The target is an addiction module toxin of the RelE/StbE family from Streptococcus: MDYKIIYYTGALETLVEIKECIINNFKSETSAKKVVDNIMQKISALEIFPEVGFDADERFGKTLDKRHKTRGLTIEKDYIALYFVNDEKKEVIITHIVSTRSDYVKLFK

Our starting binder is a nanobody, numbered sequentially along its chain: QLQLVESGGGLVQAGGSMRLSCAASRNIHNQPMGWHRQAPGKQRELVAKIYGDEPYYADSVKGRFTISRDNTKNTVYLQMNSLKVEDTAVYYCAALLISIVIIYWGQGTQVTVSS

In silico complex, binder last:
């Protein structure tokens, strides 16, 4: 059975913020929906290949969350989805969606 | 654009062996590759996958099936031994192109195991 994608509330809120930013800057709800749908479609690849994400702790040189191993999936050079995998429950949990143009490492003290 | 073409399926007696091949239309080294199967009326299920040098197998096929790849031929293989009637399904090859995060699927090859 494939993995189930589960979004933390904060990750869902970020998707809303991305949509609103695009609407405000480009006055197009259709374009904003297309960008968010594309992000979610790319994340859905983790249903099949959850192991593909890079080791986020290794890449950033610090433990991002002590409770699990954080992985990252880069999406079209614009976004990174941070996630962990629960192999027992066959779940991929999306904890954060961050812009590659932001200093997102600062979010993890 | 990536095309995946499966071959090697067919009819086989229970206890027999069969090797499936999946030829990719372009370079697939360093890409996750896998085999899934779907029996009539059932959900598609993972059979085996490989990323780097690390194979992974569904419990139902461990010890009987072996996934491997030949990067010089852009081909992934599934060696199936000790076949059982419950292995009867359409087998699909899958590949993820990491750079664009798109999964490509083959059209499938039928494997039928008779008792």
């Amino acid at each position: 059975m494939d993995y189930k994608i589960i979004y933390y509330t904060g990750a869902l809120e970020t998707l809303v913020e991305i949509k609103e930013c695009i609407i405000n800057n480009f006055k197009s709800e259709t374009s904003a929906k297309k960008v968010v749908d594309n992000i979610m479609q790319k994340i859905s690849a983790l249903e099949i290949f959850p192991e593909v994400g890079f080791d986020a702790d290794e890449r950033f040189g610090k433990t991002l969350d002590k409770r699990h191993k954080t992985r990252g999936l880069t999406i079209e050079k614009d976004y990174i989805a941070l996630y962990f995998v629960n192999d027992e429950k066959k779940e991929v949990i999306i904890t954060h969606i961050v812009s590659t143009r932001s200093d997102y490492v600062k979010l993890f003290k | 654009q990536l095309q995946l073409v499966e071959s090697g399926g067919g009819l086989v007696q229970a206890g027999g062996s069969m090797r499936l091949s999946c030829a990719a239309s372009r370079n697939i080294h360093n890409q996750p590759m896998g085999w899934h199967r779907q029996a009539p009326g059932k959900q598609r299920e993972l059979v085996a996958k490989i990323y780097g040098d690390e194979p992974y197998y569904a419990d139902s096929v461990k010890g009987r099936f072996t996934i491997s790849r030949d990067n010089t031929k852009n081909t992934v293989y599934l060696q199936m031994n000790s076949l059982k009637v419950e292995d009867t399904a359409v087998y699909y090859c899958a590949a993820l192109l990491i750079s664009i995060v798109i999964i490509y699927w083959g059209q499938g090859t039928q494997v039928t195991v008779s008792s």

Every structure and binding effect described here is a computed prediction, and none has been measured.

The first candidate changes methionine 33 to valine, in CDR1. What this produces is tighter predicted binding, so it becomes the reference, the design we build on and compare against. Both side chains only graze the target's Phe49, and the contacts do not explain the gain.

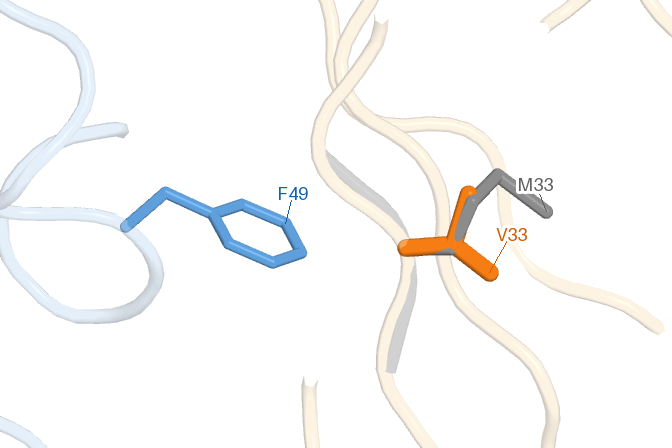
Methionine 33 to valine beside target Phe49, with the old side chain in gray, the new one in orange and the target in blue. Throughout, dashed lines are the polar contacts of just the one model drawn; the text follows the consensus of the predictions, so the two can differ.

Next we take tyrosine 51 to asparagine in CDR2, together with leucine 96 to phenylalanine in CDR3. The prediction marks this pair as strongly affinity-reducing. In the reference, Tyr51 lies against the target's Glu51 and Val52, and Leu96 against its Phe49 and Val52. The candidate has no reliable bound arrangement. Losing one ring may remove useful packing while adding another crowds the same patch, but we cannot separate the two effects.

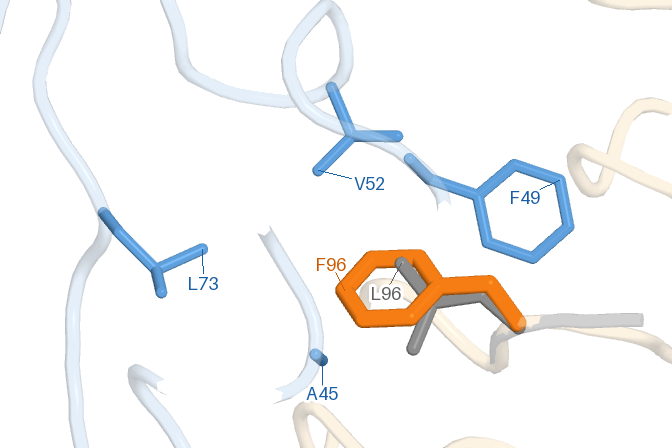
Leucine 96 to phenylalanine among target Ala45, Phe49, Val52 and Leu73.

Now consider isoleucine 98 to valine with isoleucine 103 to valine, both in CDR3. This binder is predicted to be comparable to the reference, which we keep. Each side chain loses a carbon: Val98 only brushes target Val52, and Val103 holds target Ala45 and Phe49 but lets go of Ile48. The binder's Pro32 also leaves target Val52, and its Lys49 loses both a hydrogen bond to the target's Ile48 backbone and its packing against Phe49. Apparently some contacts can go at little net cost.

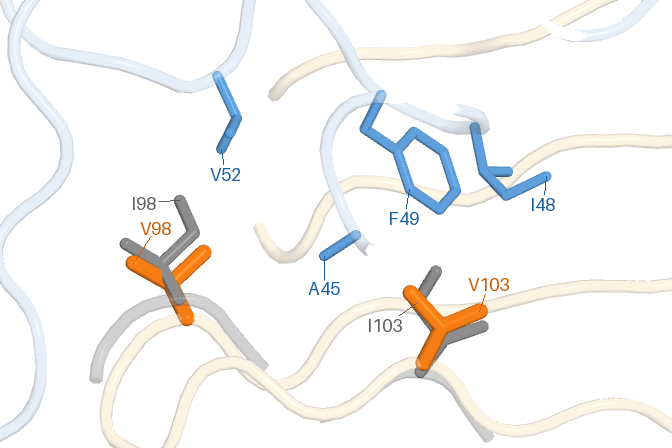
Isoleucines 98 and 103 to valine, with target Ala45, Ile48, Phe49 and Val52.

Under proline 32 to methionine and tyrosine 51 to valine, the predicted affinity moves sharply downward. The reference's Pro32, in CDR1, rests on target Phe49 and Val52, and its Tyr51 shares that valine. With both rings replaced, the binder cannot be placed with confidence. Either substitution, or both, could be responsible.

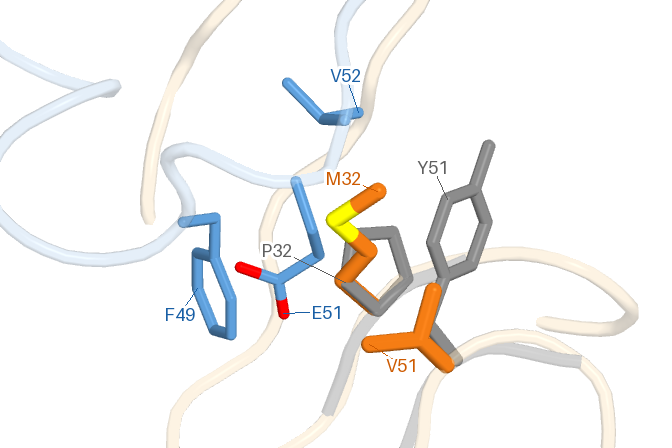
Proline 32 to methionine and tyrosine 51 to valine, overlaid on the reference pose near target Phe49, Glu51 and Val52.

Relative to the reference, proline 32 to glutamine with isoleucine 98 to valine seems to strongly disfavor the modelled complex. No dependable pose emerges. Val98 is tolerated in an earlier pairing, so suspicion falls on the glutamine, which puts a flexible polar side chain where proline meets the target's nonpolar Phe49 and Val52.

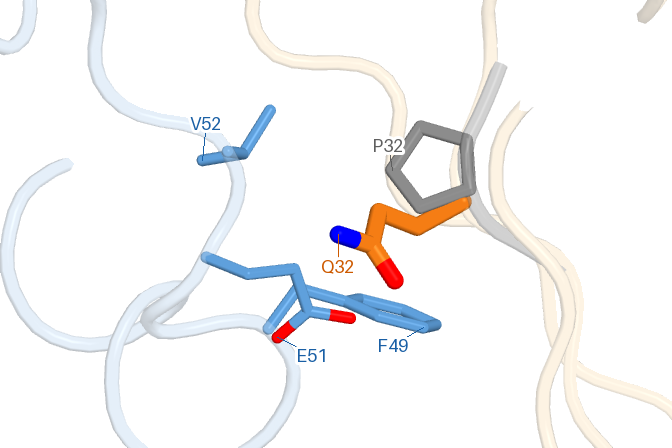
Proline 32 to glutamine, overlaid on the reference pose near target Phe49, Glu51 and Val52.

With isoleucine 98 to leucine introduced alone, the computed affinity falls. Both residues sit against target Val52, so no lost contact accounts for this. The two are the same size but branch at different carbons, which may alter the fit or the shape of CDR3.

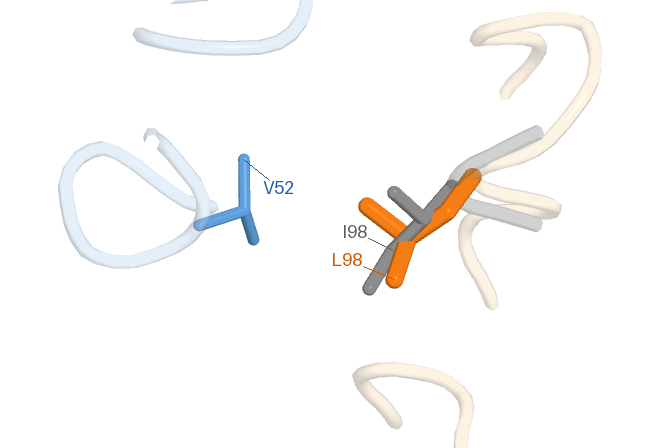
Isoleucine 98 to leucine beside target Val52.

What leucine 96 to isoleucine and isoleucine 100 to proline produce together is far weaker predicted binding, with no trustworthy pose. In the reference, Leu96 covers target Phe49 and Val52, while the backbone of Ile100 hydrogen-bonds to target Lys42. Proline restricts the backbone and lacks an amide hydrogen, so it could disturb that bond, though the altered branching at 96 may matter too.

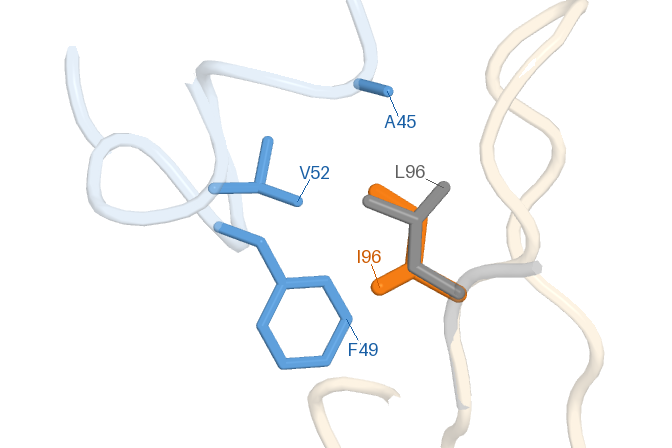
Leucine 96 to isoleucine, overlaid on the reference pose with target Ala45, Phe49 and Val52.

For valine 33 to isoleucine with valine 101 to leucine, the predicted verdict is roughly affinity-neutral, and the reference stands. The binder's residue 33 still skims target Phe49, and in CDR3 Leu101 leans on target Lys42 and Leu73 just as valine does. Both sites seem to have room for an extra carbon, with no net benefit.

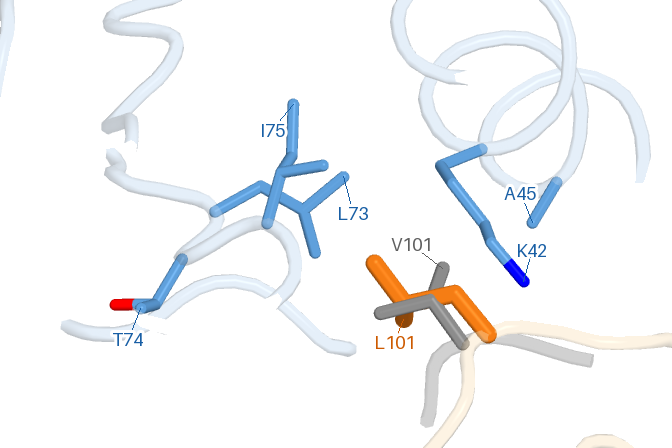
Valine 101 to leucine among target Lys42, Ala45, Leu73, Thr74 and Ile75.

The binder with glycine 34 to methionine and isoleucine 98 to valine is a much weaker predicted hit than the reference. Its position on the target becomes uncertain. The reference's Gly34, in CDR1, just reaches target Phe49, and there may be no space there for a long side chain. The earlier tolerance of Val98 points toward the methionine, without isolating it.

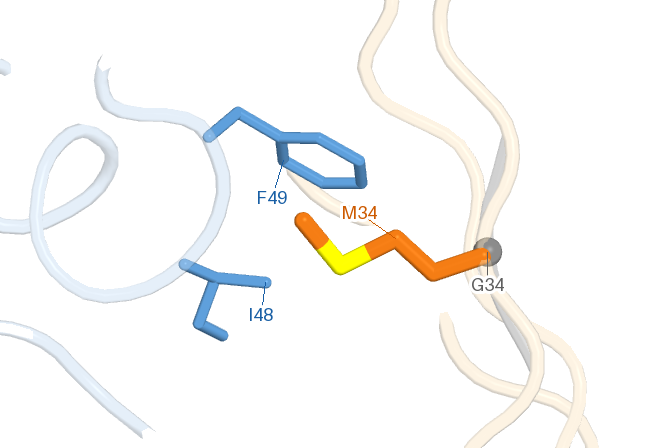
Glycine 34 to methionine near target Ile48 and Phe49.

Under proline 32 to valine and tyrosine 56 to arginine, the modelled affinity drops steeply, and no convincing pose remains. Valine is nonpolar, but it cannot reproduce the proline ring that sits on target Phe49 and Val52. In CDR2, Tyr56 lightly touches target Lys90, so arginine could bring like charges together. Both explanations remain open.

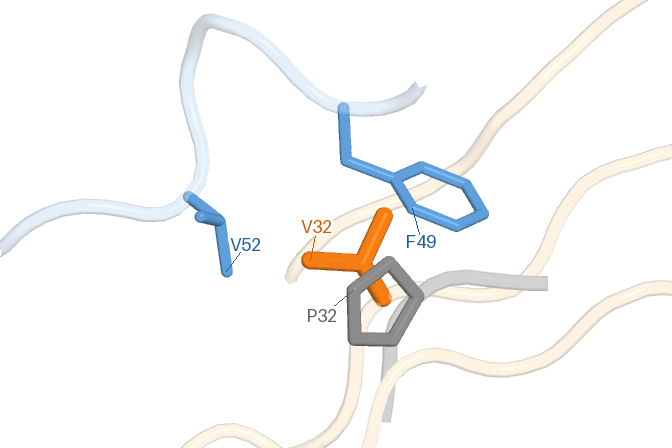
Proline 32 to valine beside target Phe49 and Val52.

Compared with the reference, proline 32 to aspartate plus glycine 34 to leucine is predicted to heavily disfavor complex formation. The bound geometry is unresolved, so we reason from the old contacts. One substitution would bring a charge against target Phe49 and Val52, and the other would add bulk beside that same phenylalanine.

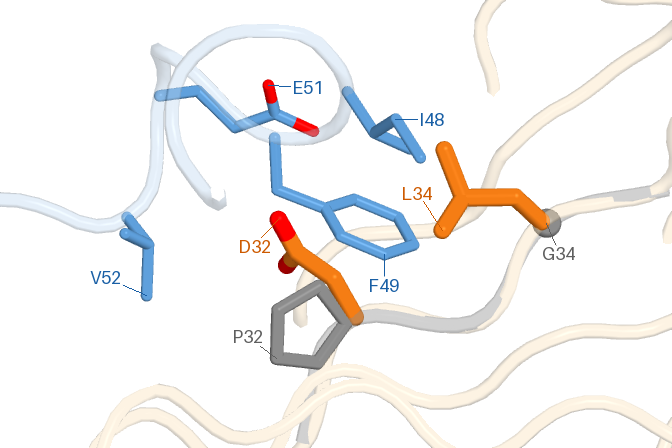
Proline 32 to aspartate and glycine 34 to leucine, overlaid on the reference pose with target Ile48, Phe49, Glu51 and Val52.

With proline 32 to lysine as the only substitution, the expected affinity falls a long way, and the binder finds no well-defined placement. Here we can assign the loss to position 32. The target's acidic Glu51 is nearby, yet a positive charge does not make up for the proline. Since every replacement so far appears in a much poorer candidate, the likely requirement is proline's compact fit on target Phe49 and Val52, its hold on the CDR1 backbone, or both.

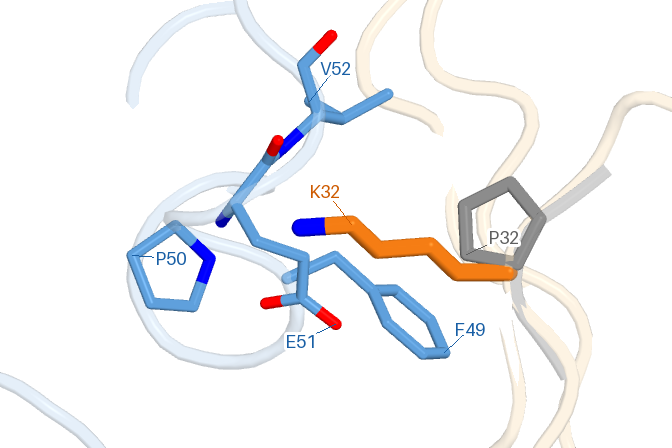
Proline 32 to lysine, overlaid on the reference pose with target Phe49, Pro50, Glu51 and Val52.

What does glycine 34 to leucine produce by itself? Much weaker predicted binding, again without a credible pose. The binder's Gly34 has only a marginal contact with target Phe49, so its value probably lies in the space it leaves. That reading also fits the methionine candidate, and it shows how a residue can matter while touching very little.

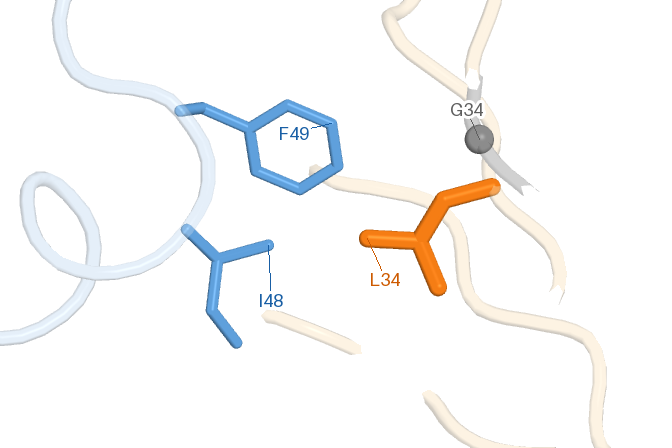
Glycine 34 to leucine near target Ile48 and Phe49.

We turn to glutamate 54 to valine, in CDR2, with isoleucine 103 to leucine. The prediction labels this pair affinity-enhancing, and both substitutions enter the reference. Leu103 keeps the isoleucine's partners, Ala45, Ile48 and Phe49 on the target, while neither residue at 54 makes a lasting contact. The binder even gives up the hydrogen bond from Lys49 to the target's Ile48 backbone, and the packing of Ile98 on target Val52. Leucine may fit its patch better, or removing a negative charge may help indirectly, but the contacts do not settle it.

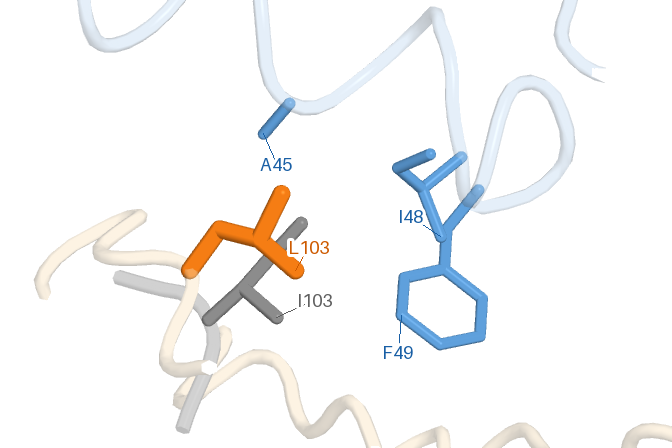
Isoleucine 103 to leucine against target Ala45, Ile48 and Phe49.

A binder carrying proline 32 to valine and leucine 103 to tryptophan comes out as a far weaker predicted hit than this new reference. It cannot be reliably positioned. Tryptophan may be too large for leucine's place against target Ala45, Ile48 and Phe49. However, losing the binder's Pro32 could be enough, so we learn little about tryptophan itself.

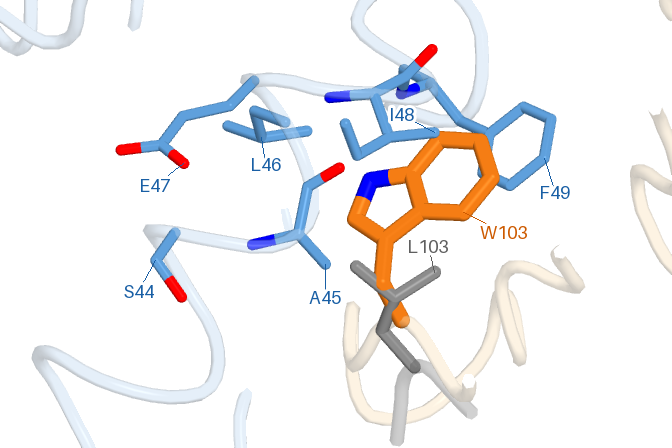
Leucine 103 to tryptophan, overlaid on the reference pose along target Ser44 through Phe49.

Under alanine 94 to tyrosine and alanine 95 to leucine, at the start of CDR3, the computed affinity moves far downward. Both alanines make only glancing contact. Tyr94 now presses on target Ile48 and Phe49, while Leu95 has no stable partner. The binder's His36 gains a hydrogen bond to target Asp2 and packing on Ile48, and its Lys49 recovers the bond to that isoleucine's backbone. But the salt bridge from framework Arg44 to target Asp2 disappears, and Leu103 leaves target Ala45 and Phe49. The added bulk seems to create new contacts at the expense of more valuable ones.

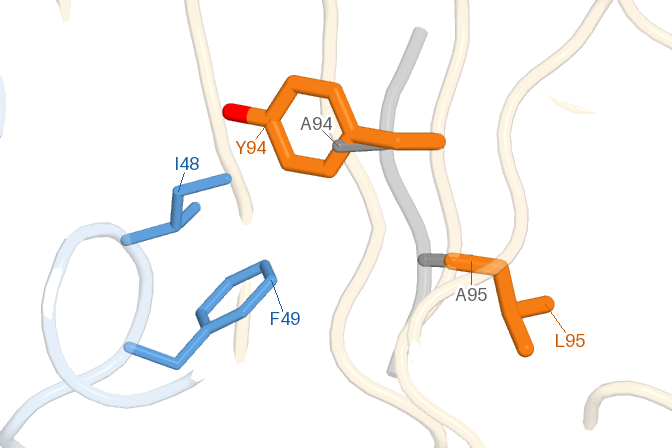
Alanine 94 to tyrosine and alanine 95 to leucine, with target Ile48 and Phe49.

Relative to the reference, tyrosine 51 to tryptophan with glycine 52 to arginine seems to favor the predicted complex, and we carry both forward. Trp51 meets the same target residues as tyrosine, Glu51 and Val52, and its larger ring system may cover them more fully. The binder's Arg52, like the glycine, has no persistent contact, although it could affect CDR2 shape or longer-range attraction. The credit belongs to the pair.

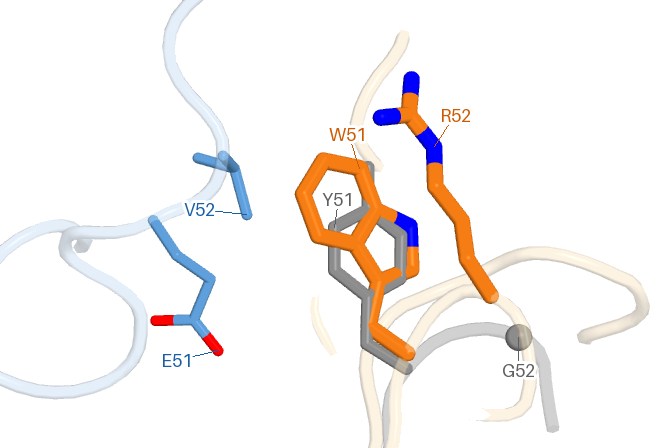
Tyrosine 51 to tryptophan and glycine 52 to arginine, with target Glu51 and Val52.

With serine 99 to arginine introduced in CDR3, the predicted affinity holds about steady, so we keep serine. Neither side chain consistently reaches the target, which is probably why so large a change in size and charge makes little difference.

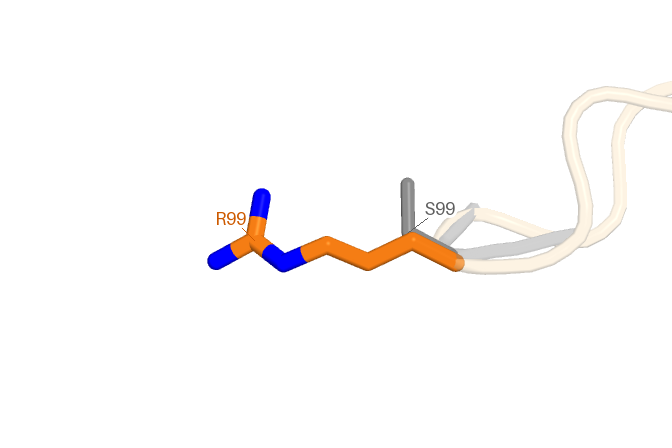
Serine 99 to arginine, with no target residue close enough to be drawn.

What valine 33 to tyrosine and tryptophan 51 to asparagine produce is weaker modelled binding, and neither is kept. Tyr33 still only grazes target Phe49. Asn51 stays against target Glu51 but no longer reaches Val52, and the binder's Lys49 stops packing on that glutamate. A small polar side chain plausibly covers this surface less well, though Tyr33 may contribute. Notice that a pose survives here, so asparagine at 51 does not always abolish it.

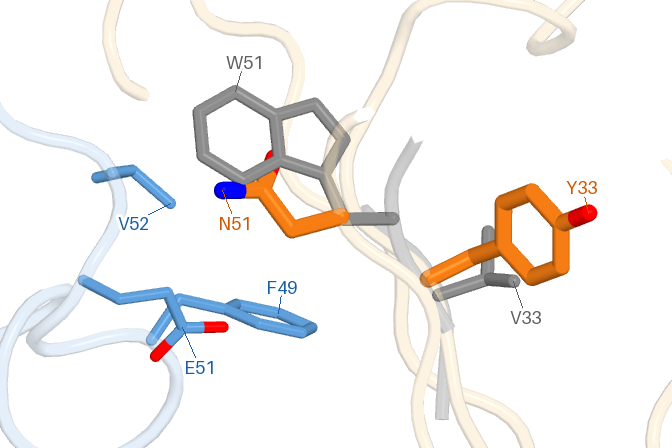
Tryptophan 51 to asparagine and valine 33 to tyrosine, with target Phe49, Glu51 and Val52.

The best design overall is therefore the reference carrying Val33, Trp51, Arg52, Val54 and Leu103. Its interface is confidently modelled, and it is predicted to bind far better than the starting nanobody.

Here is its sequence: QLQLVESGGGLVQAGGSMRLSCAASRNIHNQPVGWHRQAPGKQRELVAKIWRDVPYYADSVKGRFTISRDNTKNTVYLQMNSLKVEDTAVYYCAALLISIVILYWGQGTQVTVSS

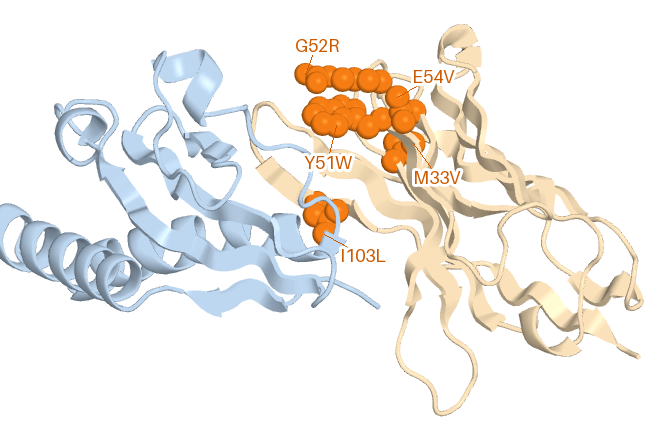
The whole final complex, with the target in pale blue, the binder in pale orange and the side chains that differ from the start as orange spheres.

So what does this target want from a binder? The predictions favor closely fitted nonpolar side chains over its Ala45, Ile48, Phe49 and Val52, where a helix runs into a loop. On the binder, that means Pro32 and Leu96 against target Phe49 and Val52, a medium aliphatic residue such as leucine at 103, and a broad aromatic at 51. Framework Trp105 also covers target Ile48, and either valine or leucine at 101 serves against target Lys42 and Leu73. Valine is preferred to methionine at binder position 33, while the gains with Leu103 and Trp51 are seen only alongside Val54 and Arg52, respectively.

Around that patch, the best design keeps salt bridges from Arg44 to target Asp2 and from Lys49 to target Glu51, plus a backbone hydrogen bond from Ile100 to target Lys42. These suggest keeping positive charges at 44 and 49 and an undisturbed backbone at 100, although none is tested alone.

Above all, the predictions favor leaving the binder's Pro32 and Gly34 in place. They also argue against leucine at 98 and, from paired substitutions, against shrinking residue 51, putting proline at 100, or enlarging Ala94 and Ala95 together. Close to the target's Phe49, leaving room appears to matter as much as making contact.